Scientist: What is the target?

Colleague: A DUF2251 domain-containing protein from the Rhizobium/Agrobacterium group, possibly just one domain of it. The site spans several strands and neighbouring loops, mixing nonpolar and acidic side chains.

Scientist: The target sequence is: MQNAEPLLTSISDPDSGCSVLFEDNGHVAYAYLLAADGEIIGDVWLYNVGEPPAEPAWHDKEEMPFANPREFVREDLAFEFAKQPSDIVVLWKTHEQYGPMARIYLHSRLFGILSPGAKPGWSLLAAKNGPLARKLTSNFEELPAQT

The starting design, an 89-residue helical minibinder, is: SEKFDREEREQEKEDEEVERYLGTALRAGNKELSFLILSFVKLRKMYKAYKDSMTDDNKDAYFEQLKEMRERIEKMYAELLEKIKAAQQ

The two are predicted to dock like this:
Amino acid sequence: MQNAEPLLTSISDPDSGCSVLFEDNGHVAYAYLLAADGEIIGDVWLYNVGEPPAEPAWHDKEEMPFANPREFVREDLAFEFAKQPSDIVVLWKTHEQYGPMARIYLHSRLFGILSPGAKPGWSLLAAKNGPLARKLTSNFEELPAQT
Amino acid sequence: SEKFDREEREQEKEDEEVERYLGTALRAGNKELSFLILSFVKLRKMYKAYKDSMTDDNKDAYFEQLKEMRERIEKMYAELLEKIKAAQQ
């Protein structure tokens, strides 16, 4: 199992003052939606760096305590971990149903979506809705071409 | 129950206190403090998810794991408060 270098990068929306904080701590990757005042107003699990645990193992440092358990993880998609800030792109768009949204791309693929109050947000790799991420539905896949 | 409600309010206050400093840590380029704050946020989220998964059939096992998680969270909170105060000087 490869240990990824930790990555912490922030992408701001100058119009709203909100930002997305992407975190890959070498074990898991999460994204956080920060309000202009710095408050965390949304969060979402994006991927496990290693094999998903069969059950939550939050009490044992050796068990990847922040990982989404296998039940909640899609394992049918190949992807590469984030290795540098440019691997993460955020597009800001208002969705008719969910209001303002941050669309989070990893290597040009839509991996996550956050909106204010989304605790949790939506993740491409979520196999079903859970406490750490909701399943990313086709409704969000109607995003404009990147510019 | 009253014990669970009080515990939840105390946890919310701790969360608010710790999260207030994330922006400051990020602007200062303090990655260590930033990662520690985010680890606290995730562990509290996992604690709540685990606690909400408790049933009558598994509660004895869950109580022990919840106790261990709570102790880990409390240790991390104390460390965070010390690092935040040191960073403010």
């Amino acid at each position: 199992m490869q240990n990824a270098e930790p990555l912490l990068t922030s992408i701001s929306d100058p119009d709203s003052g909100c930002s997305v904080l992407f975190e890959d701590n070498g074990h898991v990757a999460y994204a956080y939606l920060l309000a202009a005042d710095g408050e965390i107003i949304g969060d979402v699990w994006l991927y496990n760096v290693g094999e998903p645990p069969a059950e939550p193992a939050w009490h044992d440092k050796e068990e990847m305590p922040f990982a989404n358990p296998r039940e909640f993880v899609r394992e049918d998609l190949a992807f590469e971990f984030a290795k540098q800030p440019s691997d993460i792109v955020v597009l800001w768009k208002t969705h008719e149903q969910y209001g303002p949204m941050a669309r989070i791309y990893l290597h040009s693929r839509l991996f996550g979506i956050l909106s204010p109050g989304a605790k949790p947000g939506w993740s491409l790799l979520a196999a079903k809705n859970g406490p750490l991420a909701r399943k990313l539905t086709s409704n969000f896949e109607e995003l404009p071409a990147q510019t | 129950s009253e014990k669970f409600d009080r515990e939840e309010r105390e946890q919310e206050k701790e969360d608010e206190e710790v999260e207030r400093y994330l922006g400051t840590a990020l602007r200062a380029g303090n990655k260590e403090l930033s990662f520690l704050i985010l680890s606290f946020v995730k562990l509290r989220k996992m604690y709540k998810a685990y606690k909400d998964s408790m049933t009558d059939d598994n509660k004895d096992a869950y109580f022990e794991q919840l106790k261990e998680m709570r102790e880990r969270i409390e240790k991390m909170y104390a460390e965070l408060l010390e690092k935040i105060k040191a960073a403010q000087q």

How do they meet?

Colleague: The binder's second helix lies across the site, flanked by contacts from its first and third. Every structure and binding effect we discuss is computed, not measured. Each mutant is compared with the parent, the best design so far.

Scientist: Binder Leu38, in helix 2, rests against target Leu21, Glu23 and Tyr32. Is predicted binding stronger or weaker with p.Leu38Tyr?

Colleague: Much weaker, and no reliable binding arrangement emerges. The bulky ring probably cannot fit the space leucine occupies.

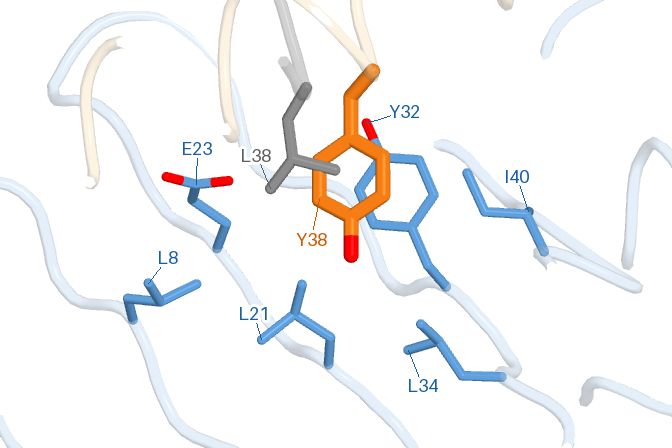
Binder p.Leu38Tyr near target Leu21, Glu23 and Tyr32, with the old side chain gray, the new one orange and target residues blue. In every panel, a dashed line is a polar contact in that particular model; a bond that most other predictions lack is treated as absent in the text.

Scientist: Binder Glu68, in helix 3, grazes target His59. Tell me if p.Glu68Asp compromises binding.

Colleague: No, predicted binding is intact. Aspartate keeps the charge and settles against His59, but this edge contact seems to matter little.

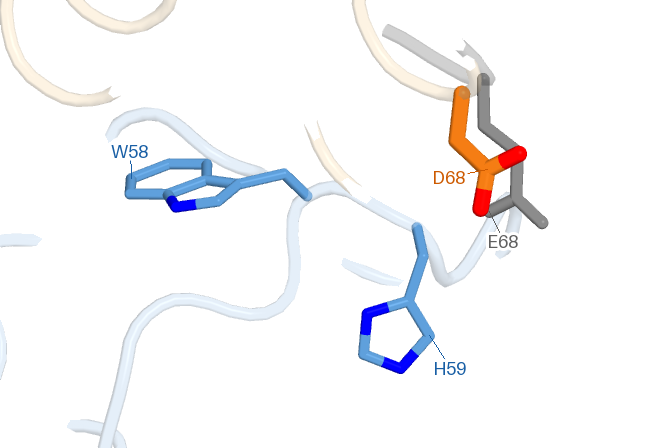
Binder p.Glu68Asp with target Trp58 and His59.

Scientist: In the same helix, binder Arg72 hydrogen-bonds to the backbone of target Trp58 and leans on Pro65. Does p.Arg72Ser make it bind better?

Colleague: No, modelled binding stays about the same. The short serine makes no lasting target contact, so arginine's interactions appear dispensable.

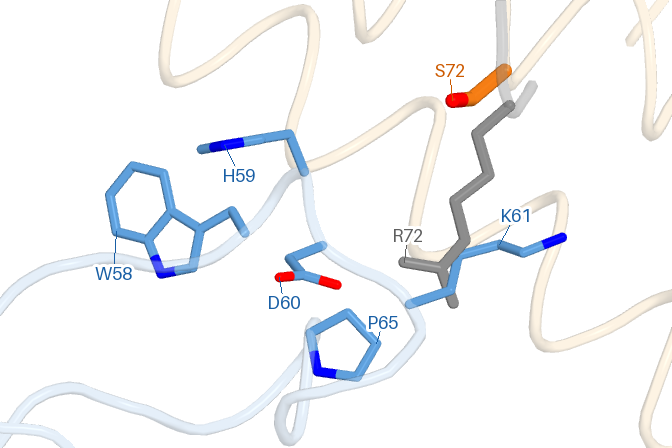
Binder p.Arg72Ser with target Trp58, His59 and Pro65.

Scientist: Back to binder Glu68 and its brush with target His59. Estimate whether p.Glu68Ala improves, impairs or maintains binding.

Colleague: It is predicted to maintain it. Alanine still just reaches His59, and the negative charge seems unnecessary.

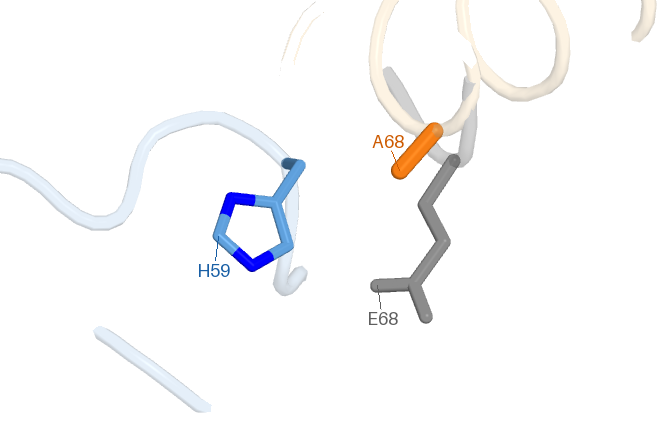
Binder p.Glu68Ala with target His59.

Scientist: Binder Phe35, in helix 2, covers target Pro6, Leu8, Glu23 and Asn25. What's the binding outcome of p.Phe35Arg?

Colleague: No meaningful shift is predicted. Arginine only skims Pro6, Leu8 and Glu23, so despite its broad contact the ring appears replaceable.

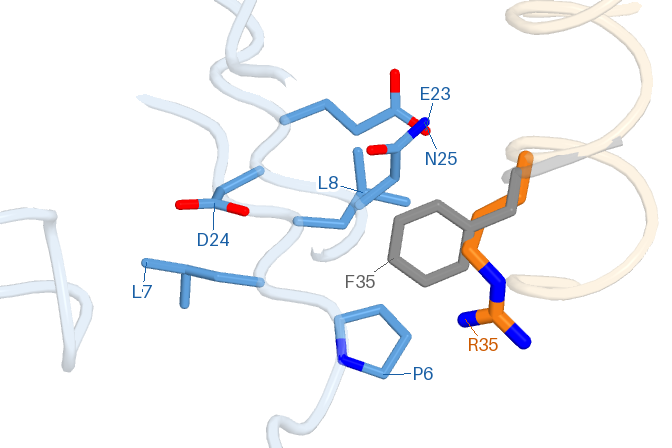
Binder p.Phe35Arg with target Pro6, Leu8, Glu23 and Asn25.

Scientist: Binder Lys42, in helix 2, forms a salt bridge with target Glu23, hydrogen-bonds to Tyr32 and lies against Tyr30 and Phe66. Does p.Lys42Arg do anything to binding?

Colleague: Yes, it weakens it in the prediction. Arginine keeps all those interactions, so the contacts don't explain the loss. Perhaps its broad, flat tip fits less comfortably among the aromatic rings.

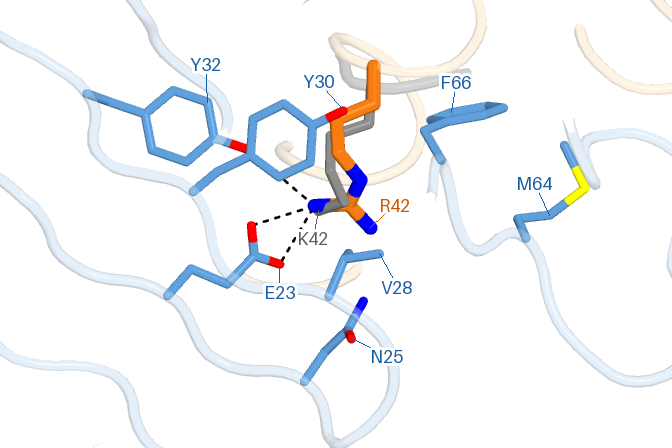
Binder p.Lys42Arg with target Glu23, Tyr30, Tyr32 and Phe66.

Scientist: Take binder Leu38 again, against target Leu21, Glu23 and Tyr32. Stronger or weaker with p.Leu38Lys?

Colleague: Far weaker, by prediction, with no dependable placement of the binder. Even with Glu23 nearby, burying a charge here is probably too costly.

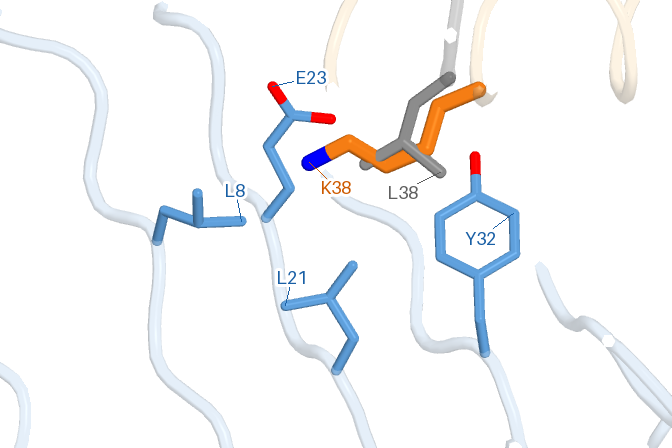
Binder p.Leu38Lys with target Leu21, Glu23 and Tyr32.

Scientist: Binder Leu26, in helix 1, touches target Leu8 and Leu21. Tell me if p.Leu26Trp compromises binding.

Colleague: No, computed binding holds. Tryptophan keeps both, reaches Thr9 and Ser10, and hydrogen-bonds to Ser10. However, binder Glu19, Leu38 and Ser39 lose touch with target Ile40, Leu21 and Phe66, respectively, so gains and losses may cancel.

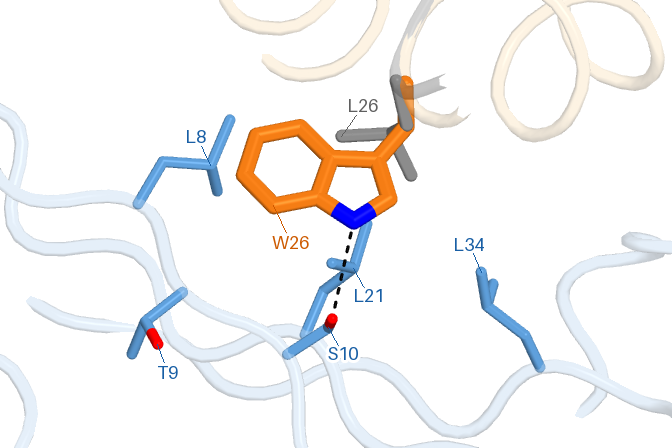
Binder p.Leu26Trp with target Leu8, Thr9, Ser10 and Leu21.

Scientist: Binder Met46, in helix 2, nestles among target Trp58, Phe66 and Leu132. Does p.Met46Tyr make it bind better?

Colleague: No, predicted binding stays about level. Tyrosine keeps those partners, adds Pro56 and hydrogen-bonds to the backbone of Ala67. There seems to be room for a ring, but the new bond may merely replace one to water.

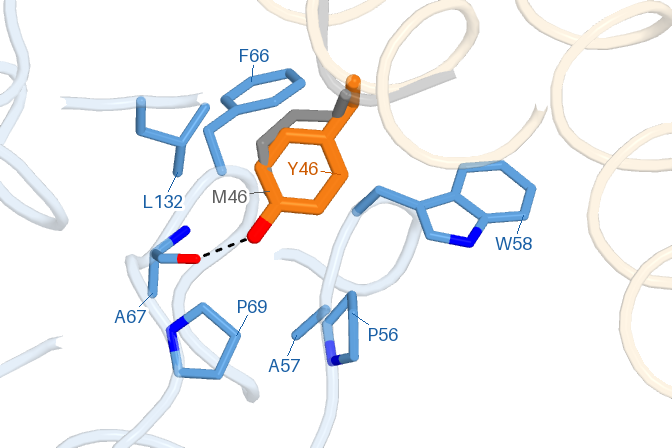
Binder p.Met46Tyr with target Pro56, Trp58, Phe66, Ala67 and Leu132.

Scientist: Would p.Leu38Val improve, impair or maintain binding, given that binder leucine's contacts with target Leu21, Glu23 and Tyr32?

Colleague: It is expected to impair it. Valine keeps Glu23 and Tyr32 but loses Leu21, although binder Leu22 picks up target Leu34. It is suitably nonpolar but probably too short to fill the space.

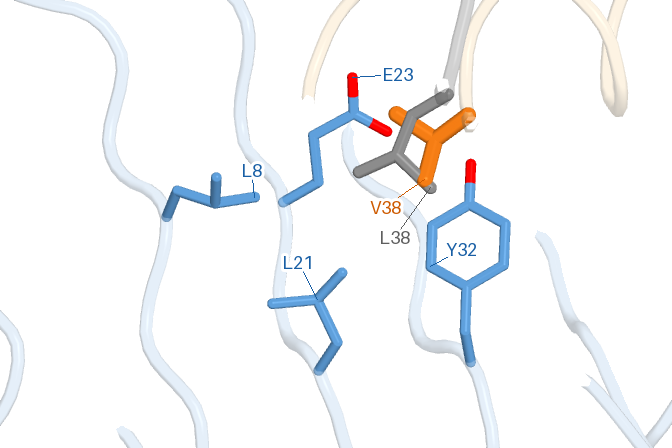
Binder p.Leu38Val with target Leu21, Glu23 and Tyr32.

Scientist: Return to binder Phe35, over target Pro6, Leu8, Glu23 and Asn25. What comes of p.Phe35Tyr?

Colleague: No real shift in modelled binding. Tyrosine keeps all but Pro6. As with arginine, this suggests a position that accepts polar groups.

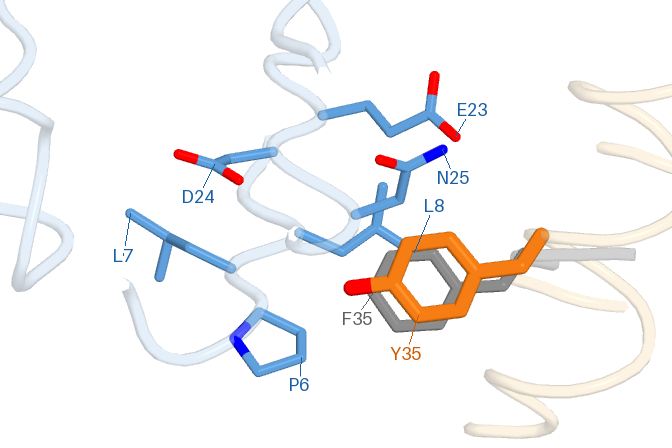
Binder p.Phe35Tyr with target Pro6, Leu8, Glu23 and Asn25.

Scientist: Does p.Leu38Gln, at the binder position facing target Leu21, Glu23 and Tyr32, do anything to binding?

Colleague: Yes, it greatly weakens predicted binding. Glutamine hydrogen-bonds to Glu23 and Tyr32 and touches Pro65, but the binder moves. Its Phe35 leaves target Pro6, Leu8 and Glu23 for Met64 and Pro65, and its Glu19 pairs with target Lys119. New polar bonds apparently cannot replace leucine's snug, nonpolar fit.

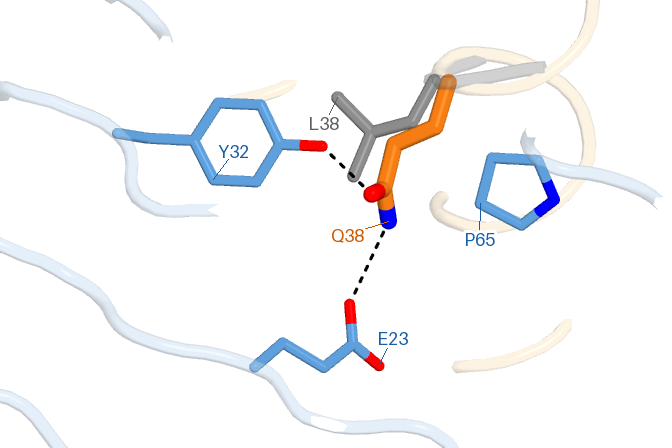
Binder p.Leu38Gln with target Glu23, Tyr32 and Pro65, the old binder overlaid on the new pose.

Scientist: What about reversing the charge of binder Glu68, which grazes target His59? Stronger or weaker with p.Glu68Lys?

Colleague: Neither; the predictions are about equal. Lysine lies against His59. Acidic, neutral and basic residues fare alike, so charge here seems unimportant in this parent.

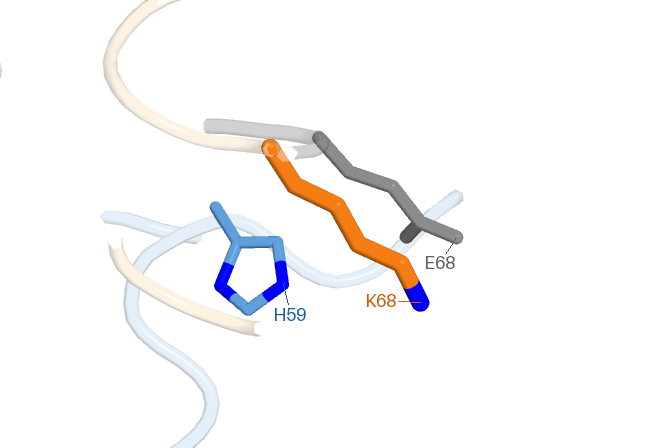
Binder p.Glu68Lys with target His59.

Scientist: Binder Gln65, in helix 3, also makes only glancing contact with target His59. Tell me if p.Gln65Ile compromises binding.

Colleague: No, it is predicted to remain intact. Isoleucine sits more firmly against His59, which alone seems to bring little.

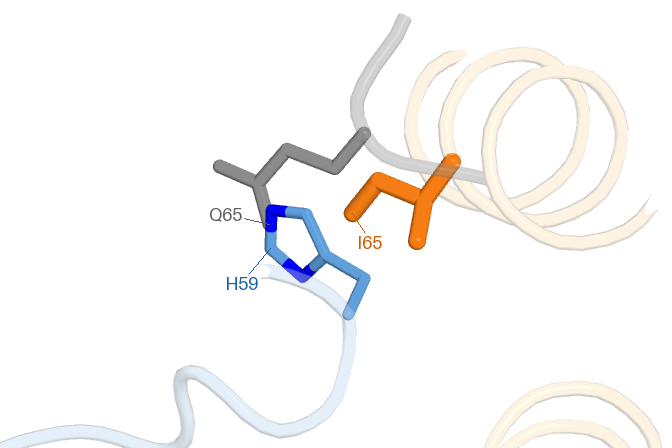
Binder p.Gln65Ile with target His59.

Scientist: Does p.Gln65Tyr, replacing that same binder glutamine beside target His59, make it bind better?

Colleague: Yes, predicted binding goes up, and this mutant becomes the parent. Tyrosine rests on His59, binder Ala49 gains target Trp58, and binder Tyr50 hydrogen-bonds to His59 and the Trp58 backbone. Since isoleucine also reached His59, the benefit may come from the aromatic ring helping this whole loop settle against the binder.

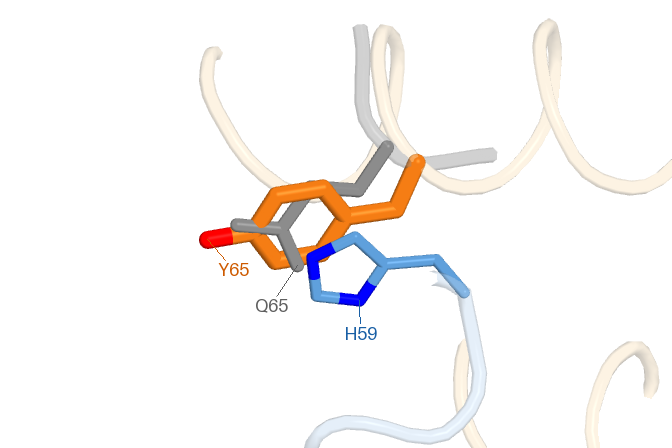
Binder p.Gln65Tyr with target His59.

Scientist: In this parent, binder Leu22, in helix 1, contacts target Leu21, Leu34 and Ile40. Estimate whether p.Leu22His improves, impairs or maintains binding.

Colleague: It is predicted to impair it severely. Histidine only brushes target Leu34 and Gly38, and the binder shifts: its Glu19 leaves target Ile40, and its Leu26 leaves Leu8 and Leu21. A polar ring probably suits this greasy patch poorly.

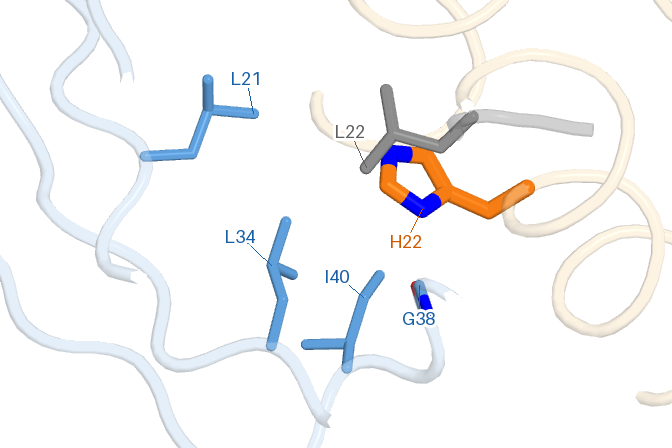
Binder p.Leu22His with target Leu21, Leu34, Gly38 and Ile40.

Scientist: Binder Asp5, early in helix 1, has no persistent target contact. What's the binding outcome of p.Asp5Glu?

Colleague: No meaningful change is computed. Glutamate stays clear of the target too, and carries the same charge.

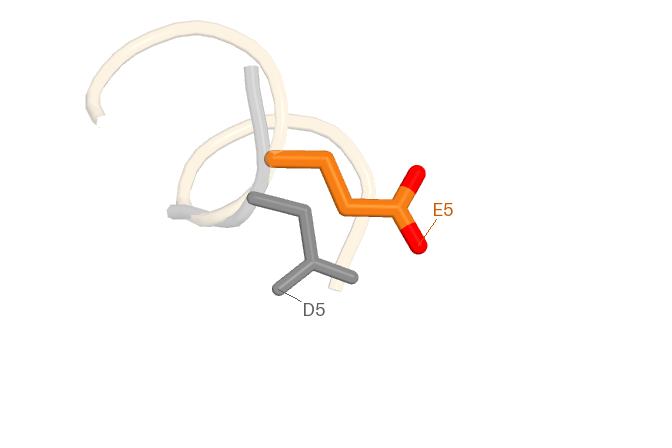
Binder p.Asp5Glu, with no target residue close enough to draw.

Scientist: Consider binder Leu22 again, on target Leu21, Leu34 and Ile40. Does p.Leu22Phe do anything to binding?

Colleague: Not really; it's neutral in the prediction. Phenylalanine keeps all three partners. Binder Leu43 and Met46 gain contact around target Pro65, while binder Glu19, Leu26 and Leu38 each lose some. That a larger ring is tolerated suggests histidine's problem is polarity rather than size.

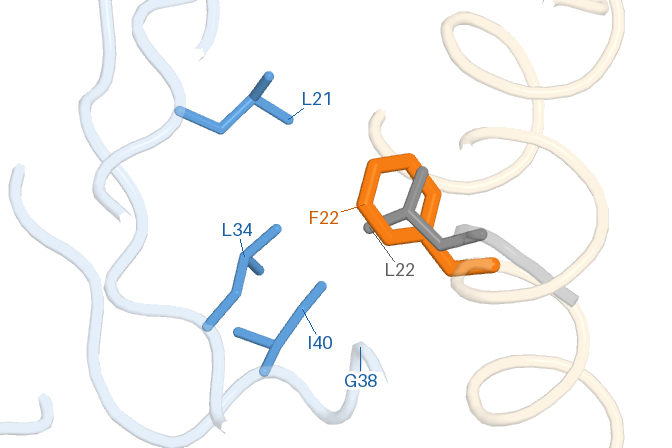
Binder p.Leu22Phe with target Leu21, Leu34 and Ile40.

Scientist: Binder Asn58, in helix 3, has no stable contact with the target. Is binding stronger or weaker with p.Asn58Asp?

Colleague: Stronger, as predicted, so this mutation is kept too. Aspartate lies against target Trp58 and hydrogen-bonds to His59; its charge may make it a better acceptor for histidine. Binder Phe35, Lys42 and Leu43 gain target Leu7, Val28 and Pro65, respectively, while helix 1 gives up some contact with Leu8, Leu21 and Ile40.

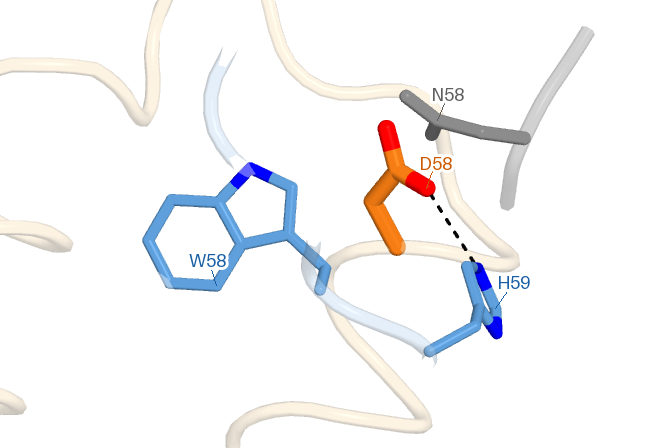
Binder p.Asn58Asp with target Trp58 and His59, the old binder overlaid on the new pose.

Scientist: Which design is best overall?

Colleague: The one carrying p.Gln65Tyr and p.Asn58Asp. Its predicted binding is far better than the starting design's, and its interface is modelled with confidence.

Its sequence is: SEKFDREEREQEKEDEEVERYLGTALRAGNKELSFLILSFVKLRKMYKAYKDSMTDDDKDAYFEYLKEMRERIEKMYAELLEKIKAAQQ

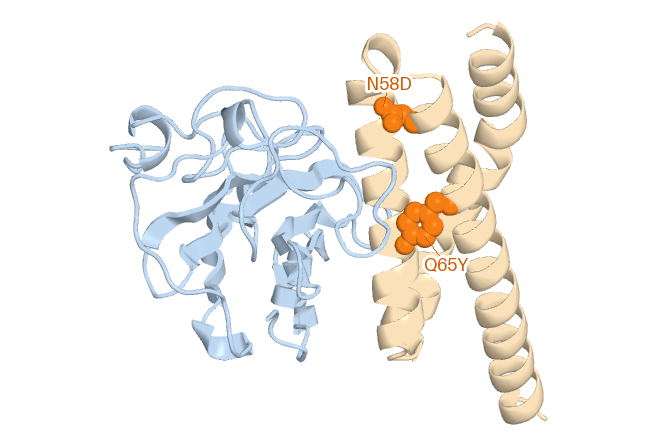
The final complex, with the target pale blue, the binder pale orange and side chains that differ from the start as orange spheres.

Scientist: So what does this target want from a binder?

Colleague: The predictions favor keeping the nonpolar anchors. Binder position 38 prefers leucine, against target Leu21, Glu23 and Tyr32, over the shorter, bulkier, polar and charged alternatives tried. Binder position 22 takes leucine or phenylalanine near target Ile40. At binder position 42, lysine is favored over arginine for pairing with target Glu23. Binder Met46 fills the patch around target Trp58, Phe66 and Leu132, where tyrosine also fits. Binder Lys45 forms a salt bridge with target Asp43, though its importance is untested.

The predicted gains come from helix 3, facing the target loop from Trp58 to Lys61: aspartate at binder position 58 and tyrosine at 65. In the final model, Asp58 bonds to target His59, while binder Tyr65 now rests on target Lys61, which also pairs with binder Glu68.

Binder positions 5, 26, 35, 68 and 72 tolerate the changes tried. The predictions argue against polar replacements at 22 and 38, against resizing Leu38, and against assuming that an extra hydrogen bond or a conservative swap will help.